The target was serine acetyltransferase from Gammaproteobacteria.

Target sequence: MWELIFSDVYRWEGNKRITSLFKCFLKYKGFRFAIFLRFASSTANVPVINIISKLLYALAKIIYTTDINFRCSMGPGFRIHHVFCTTWGPGVKIGANFTALHNVTIAGVNDKYPQIGDNVYIGTGSCILGDVKIGNNVTVGAHTLVNKDVPDNAVVVGSPFRIISYKGSSNMIKNPLPL

Starting binder sequence: SEALRRVLNDLREMLRIWKEEREEVKDSDDWDERRVIRIAKFILLFLIRQFARVSRDSGDEEVFEEVRELIRELQRL

Computed backbone of the complex, before any changes:
């Protein structure tokens, strides 16, 4: 748990110092939400503690106005801006250095959920739906519908999406963890 | 001691950060952000007071006096 939390600090501050943890806690709603998410996820199968962590997570979803399922698998270096109006389903798997804005839906169809690689950026208002694989180093532009697989390094926009380049995501991912 | 000095410098940095963020949200109508500032004050004061005990017990009078100044500063805010 703490290794993941400090990996998230790195995405905001470029370091893992205790003073940076304190700053992130004060300054960034997305970071505070991520603490609740990681606590619920890491304790989901620990008796007694999971009751407390699930109650805290239920409150966090109300406070931050979001519906991210804590059974969603989130790799290290998670950074979400604004958090609100966001729904991610329980079977969603996301790699390292994920960056998302608000109003992002990542949802399954017929119990098949999106699988998302490393270094992915998802812009505001986008929907990732169904049994799709998003590769590594992908940029999803704002208000984009992803309903089929996205290859590595693609930049995608539109509803339904088109690939507009293969420039990747490096200009969109701040302070990436070394992989 | 150098270890105590490093912790003291971190606590000073945390107080500076806290003041800066309090100023940013003082007129906000987002009650959640204002509540986070209040909670953080109590946590920071608790940590500084525990460090004061450690400093006194270690015999480092210089660090202890500087920690007492931090407590007084934070209590006024």
């Amino acid at each position: 748990m703490w290794e993941l939390i400090f990996s998230d600090v790195y995405r905001w501050e470029g370091n893992k110092r205790i003073t940076s943890l304190f700053k992130c806690f004060l300054k960034y709603k997305g970071f505070r939400f991520a603490i609740f998410l990681r606590f619920a996820s890491s304790t989901a199968n620990v008796p007694v503690i999971n009751i407390i962590s699930k109650l805290l997570y239920a409150l966090a979803k109300i406070i931050y106005t979001t519906d991210i399922n804590f059974r969603c698998s989130m790799g290290p270096g998670f950074r979400i801006h604004h958090v609100f109006c966001t729904t991610w389903g329980p079977g969603v798997k996301i790699g390292a250095n994920f960056t998302a804005l608000h109003n992002v839906t990542i949802a399954g169809v017929n119990d098949k959920y999106p699988q998302i690689g490393d270094n992915v950026y998802i812009g505001t208002g986008s929907c990732i739906l169904g049994d799709v694989k998003i590769g590594n180093n992908v940029t999803v532009g704002a208000h984009t519908l992803v309903n089929k697989d996205v290859p590595d390094n693609a930049v995608v926009v539109g509803s339904p999406f088109r690939i507009i380049s293969y420039k990747g995501s490096s200009n969109m991912i701040k302070n990436p963890l070394p992989l | 001691s150098e270890a105590l000095r490093r912790v003291l410098n971190d606590l000073r940095e945390m107080l500076r950060i806290w003041k800066e963020e309090r100023e940013e949200v003082k007129d906000s109508d987002d009650w959640d952000e204002r509540r986070v500032i209040r909670i953080a004050k109590f946590i920071l004061l608790f940590l500084i007071r525990q460090f004061a005990r450690v400093s006194r017990d270690s015999g480092d009078e210089e660090v202890f006096e500087e920690v007492r100044e931090l407590i007084r500063e934070l209590q006024r805010l």

Binding was never measured, and all structures and outcomes described here are computational predictions.

## D10E

Binder residue D10, in the first helix, rested against target T19. Lengthening it to glutamate left predicted binding about the same, and the starting sequence remained the working design. E10 exchanged the T19 contact for a salt bridge with target R17, apparently an even trade.

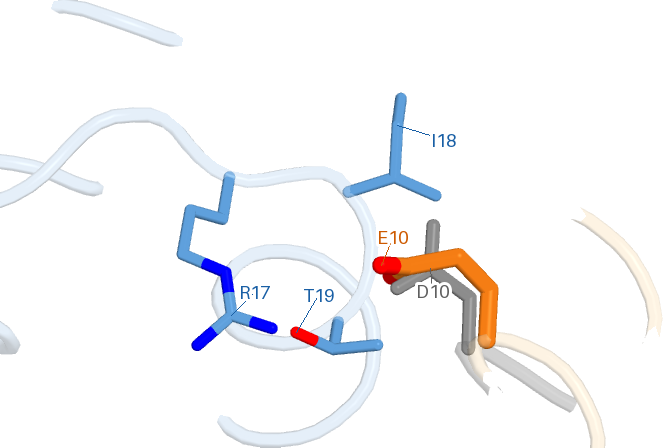
D10E beside target R17, I18 and T19, with the old side chain in gray, the new one in orange and target residues in blue. Each close-up shows one of several predicted models, with close polar atoms joined by dashes; the discussion ignores those that don't recur across predictions.

## E33I

In the second helix, isoleucine replaced E33, which lay against target K29 and formed a salt bridge with target R32. This variant was expected to be a much weaker binder and was discarded. It could not be placed confidently on the target, perhaps because a branched, nonpolar side chain was poorly suited to two basic neighbors.

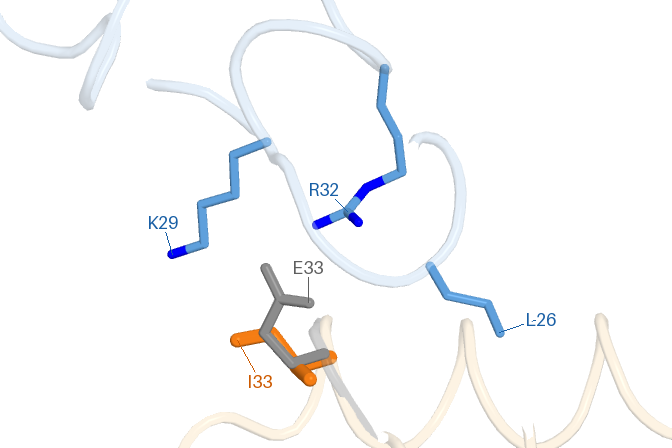
E33I superimposed on the earlier design's pose, with target L26, K29 and R32.

## I17L

I17, in the binder's first helix, touched target T19, F22 and K23. With leucine there, the variant was expected to be a stronger binder and became the working design. L17 kept only the K23 contact, while binder I39 gained one with target F25 and binder E33 lost its salt bridge. A small resettling of the helices may have helped, although the contacts alone did not explain the gain.

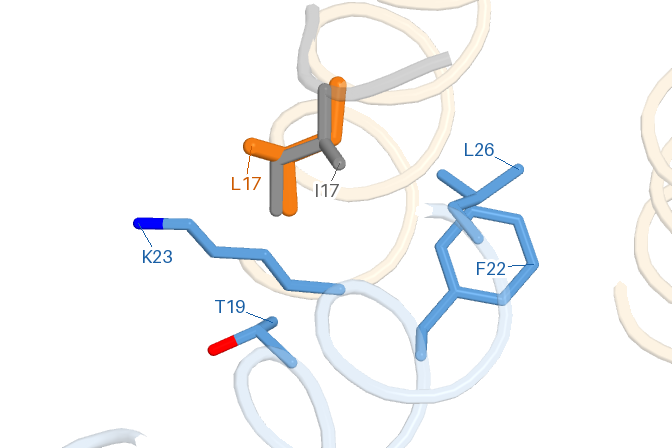
I17L with target T19, F22, K23 and L26.

## V36T

The second-helix residue V36, in contact with target F25, L26 and R32, was changed to threonine. No real difference in binding was predicted, so valine stayed. T36 still met F25 and R32 but not L26, suggesting that its similar shape was an adequate substitute.

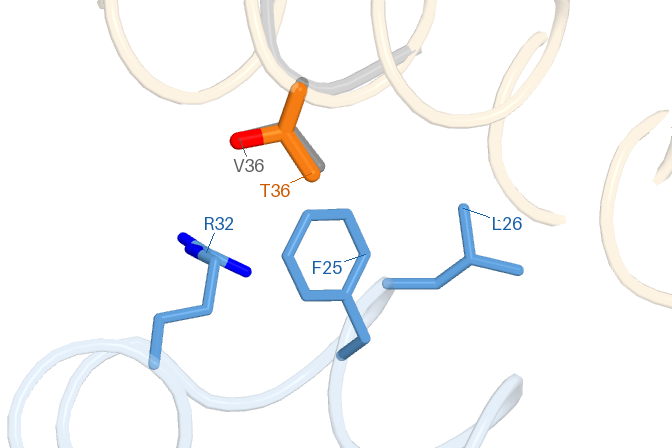
V36T with target F25, L26 and R32.

## E2P and F42A

Neither E2 in the binder's first helix nor F42 in its second made a consistent target contact. Substituting proline and alanine, respectively, gave what was expected to be a stronger binder, and both were carried forward. The new residues also lacked lasting contacts, and binder V36 lost touch with target L26. The contacts offered no explanation, and neither substitution could be credited separately.

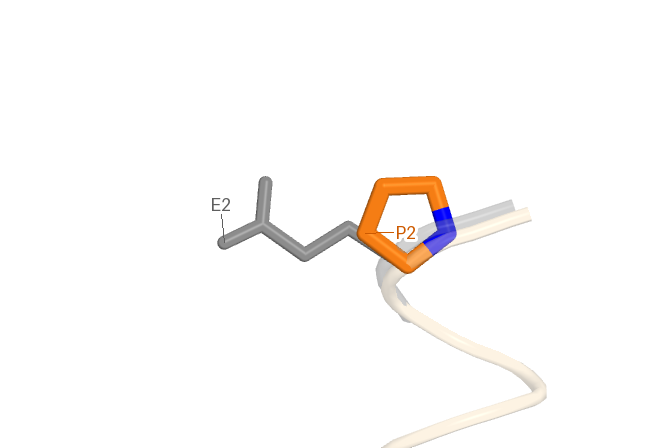
E2P, with no target residue near enough to be drawn.

## V36T in the updated design

Threonine was tried again at binder V36, which now touched only target F25 and R32. Predicted binding was again comparable, and the substitution was not kept. T36 retained both contacts, reached target L26 and hydrogen-bonded to R32. The cost of partly burying a hydroxyl may have offset these additions.

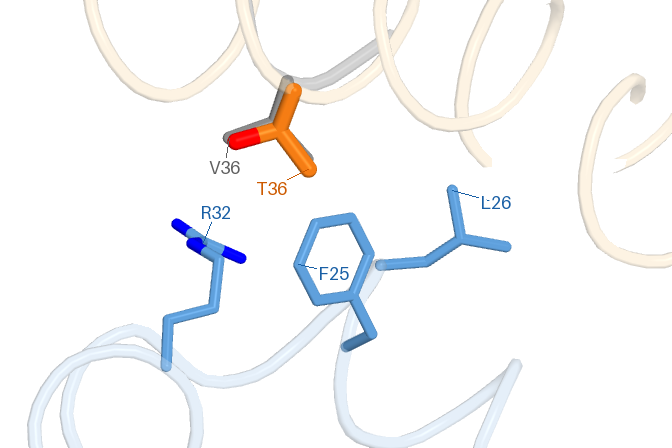
V36T in the updated design, beside target F25, L26 and R32.

## E21D and E33Q

This variant shortened first-helix E21, which touched target L26 and paired with target K27, and neutralized binder E33, by now bridged to target R32 again. A far weaker binder was expected, and the working design stood. No reliable bound arrangement emerged. Together with E33I, the result suggested a need for negative charge at position 33, although the shorter reach of D21 could also have been responsible.

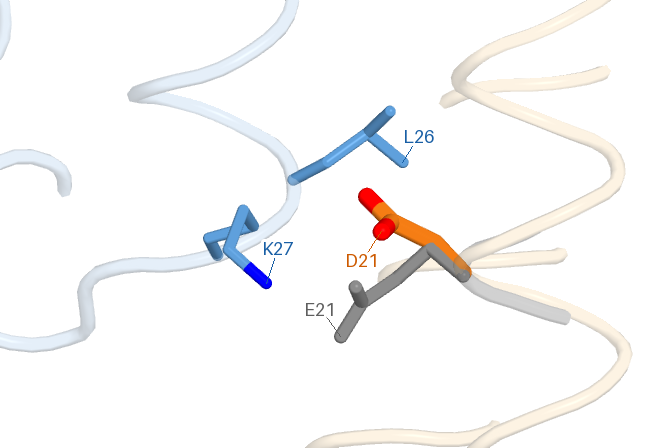
E21D overlaid on the earlier design's pose, with target L26 and K27.

## A40G

Glycine replaced A40, a second-helix residue nestled against target F22 and L26. The variant was expected to bind about equally well, and alanine was retained. G40 only grazed target F22, F25 and L26, but binder V36 regained its L26 contact, possibly compensating for the missing methyl group.

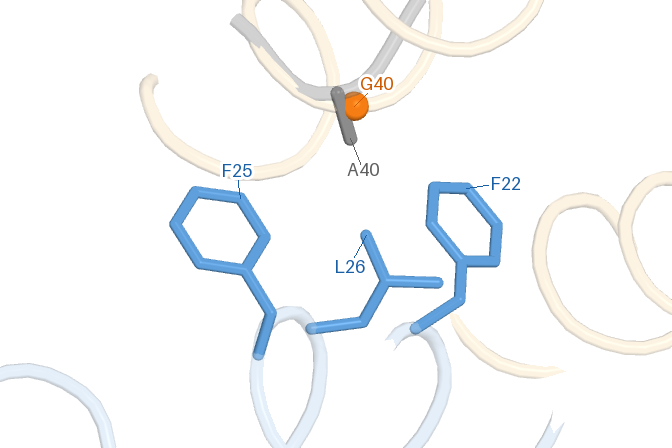
A40G with target F22, F25 and L26.

## E21R

Arginine reversed the charge of binder E21, which lay against target L26 and formed a salt bridge with target K27. The result was expected to be a stronger binder and became the working design. R21 contacted both residues and hydrogen-bonded to the L26 backbone, while binder E24 lost its own bridge to K27. Arginine's long chain and hydrogen-bonding tip probably outweighed the two lost ion pairs.

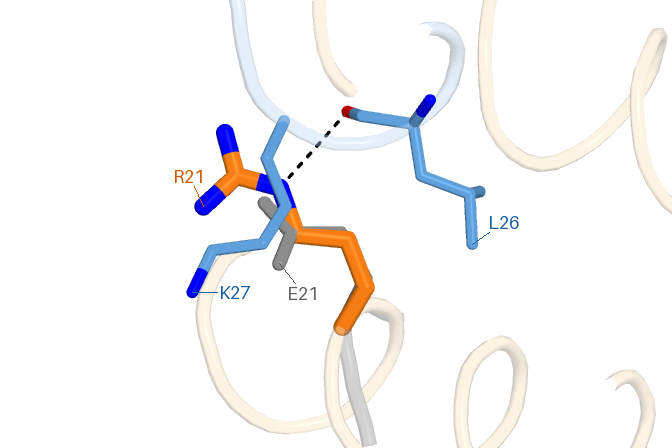
E21R with target L26 and K27.

## M14Y

Tyrosine was introduced at M14, which extended from the first helix to target I18, T19 and F22. This variant, expected to be a much weaker binder, was dropped. Y14 kept T19 and F22 but missed I18. Binder D10 and E13 also left T19, and binder I39 left target F25, although V36 regained target L26. The rigid ring seemingly could not settle where flexible methionine had.

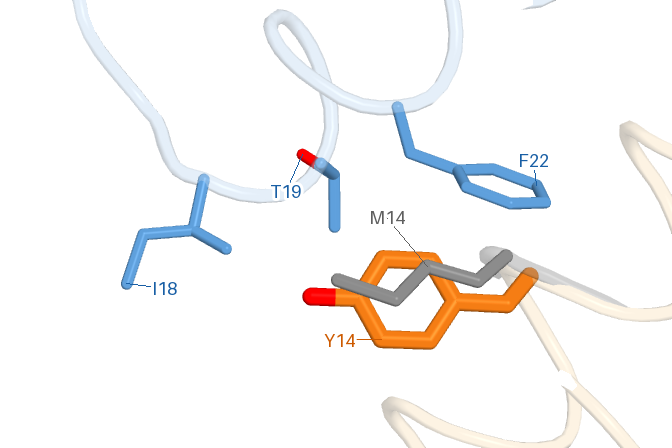
M14Y with target I18, T19 and F22.

## D30S

D30, in the loop between the binder's first two helices, formed a salt bridge with target K29. Serine made little difference to predicted binding and was not adopted. S30 had no regular partner and binder E33 no longer lay against K29, but binder D32 formed a bridge to that lysine, plausibly standing in for D30.

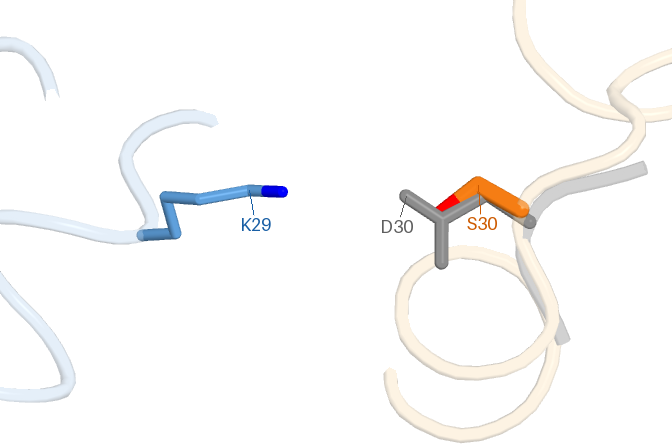
D30S with target K29.

## R21K and D30N

Lysine replaced binder R21, which touched target L26 and K27 and bonded to the L26 backbone, while asparagine replaced binder D30, the partner of target K29. The pair was expected to make a weaker binder and was set aside. K21 merely touched L26, N30 made no lasting contact, and binder E33 ceased packing against K29. Since D30S had been tolerated, losing arginine's interactions seemed the likelier cause, though neither substitution was tested alone.

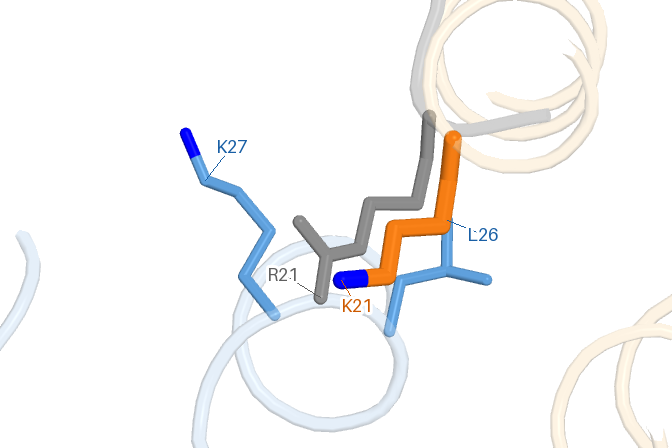
R21K with target L26 and K27.

## I37M

I37, in the second helix, only brushed target L26. With methionine there, the variant was expected to be neither a stronger nor a weaker binder, and isoleucine stayed. M37 was just as peripheral, which probably explained the tolerance, although binder A40 gained a contact with target F25.

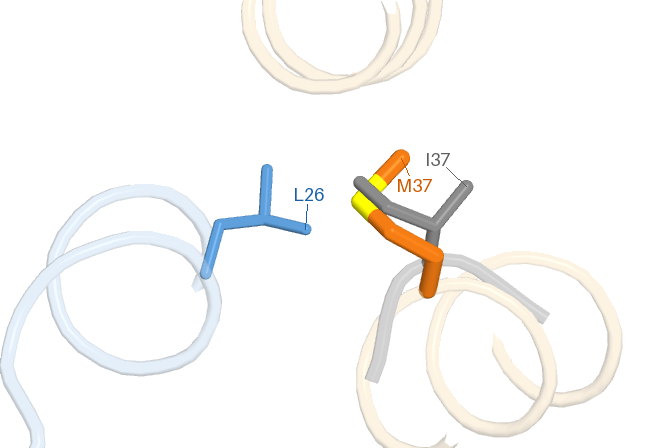
I37M with target L26.

## D10L and I43Y

These substitutions altered first-helix D10, next to target T19, and second-helix I43, which sat against target F25. The variant was expected to be a far weaker binder and was rejected. L10 still touched T19, whereas Y43 found no stable partner. Binder M14 lost target I18 and T19, and binder I39 lost F25, while binder L17 and V36 gained target F22 and L26, respectively. The bulky tyrosine may have shifted the interface, but a contribution from L10 could not be excluded.

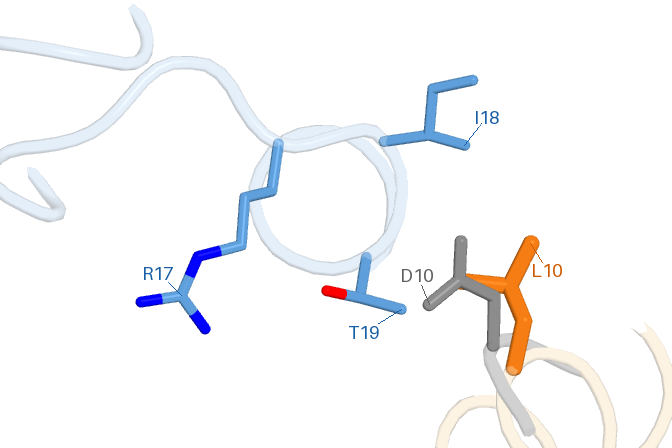
D10L with target R17, I18 and T19.

## E13K

Lysine replaced E13, a first-helix residue in contact with target T19. Expected binding was essentially unchanged, and the working design was kept. K13 preserved that contact but brought a positive charge near target R17, a repulsion perhaps softened by solvent and side-chain flexibility.

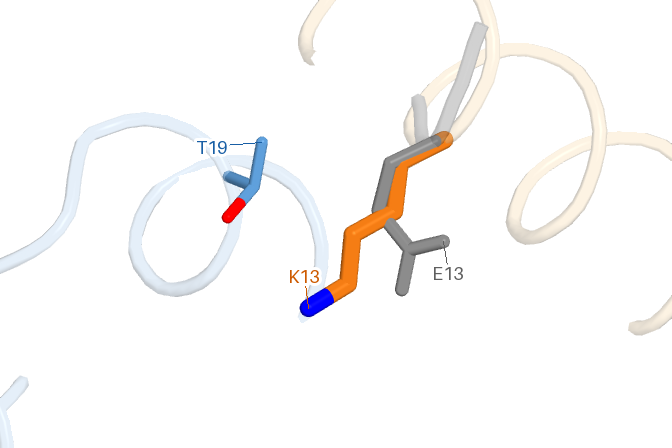
E13K with target T19.

## What the predictions favored

The best design overall carried E2P, I17L, E21R and F42A. It was expected to be a much stronger binder than the starting design, and its interface was modelled with confidence.

Final binder sequence: SPALRRVLNDLREMLRLWKERREEVKDSDDWDERRVIRIAKAILLFLIRQFARVSRDSGDEEVFEEVRELIRELQRL

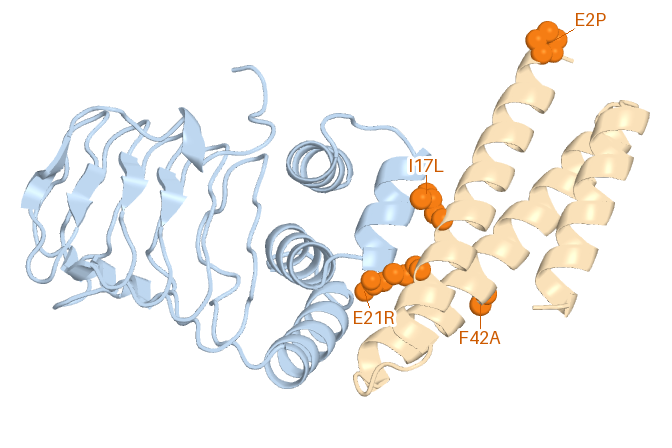
The final complex, with the target in pale blue, the binder in pale orange and side chains that differ from the start as orange spheres.

The predictions favored two binder helices covering the target's nonpolar I18, F22, F25 and L26. On the first, they preferred flexible methionine at position 14, leucine at 17 against target K23, and arginine at 21 to reach the target's L26 backbone. Binder W18, V36, I39, A40, I43 and L44 completed the hydrophobic face, although W18, I39 and L44 were never varied. Beside target K29 and R32, the predictions favored acidic binder residues, especially E33, whereas D30 was replaceable by serine. Binder P2 and A42 were favored as a pair, for reasons that remained unclear.

Binder positions 10, 13, 36, 37 and 40 tolerated the single substitutions tried without benefiting from them. The predictions argued against tyrosine at 14 and isoleucine at 33. Less certainly, because the evidence came from paired substitutions, they also disfavored glutamine at 33, aspartate or lysine at 21, and tyrosine at 43.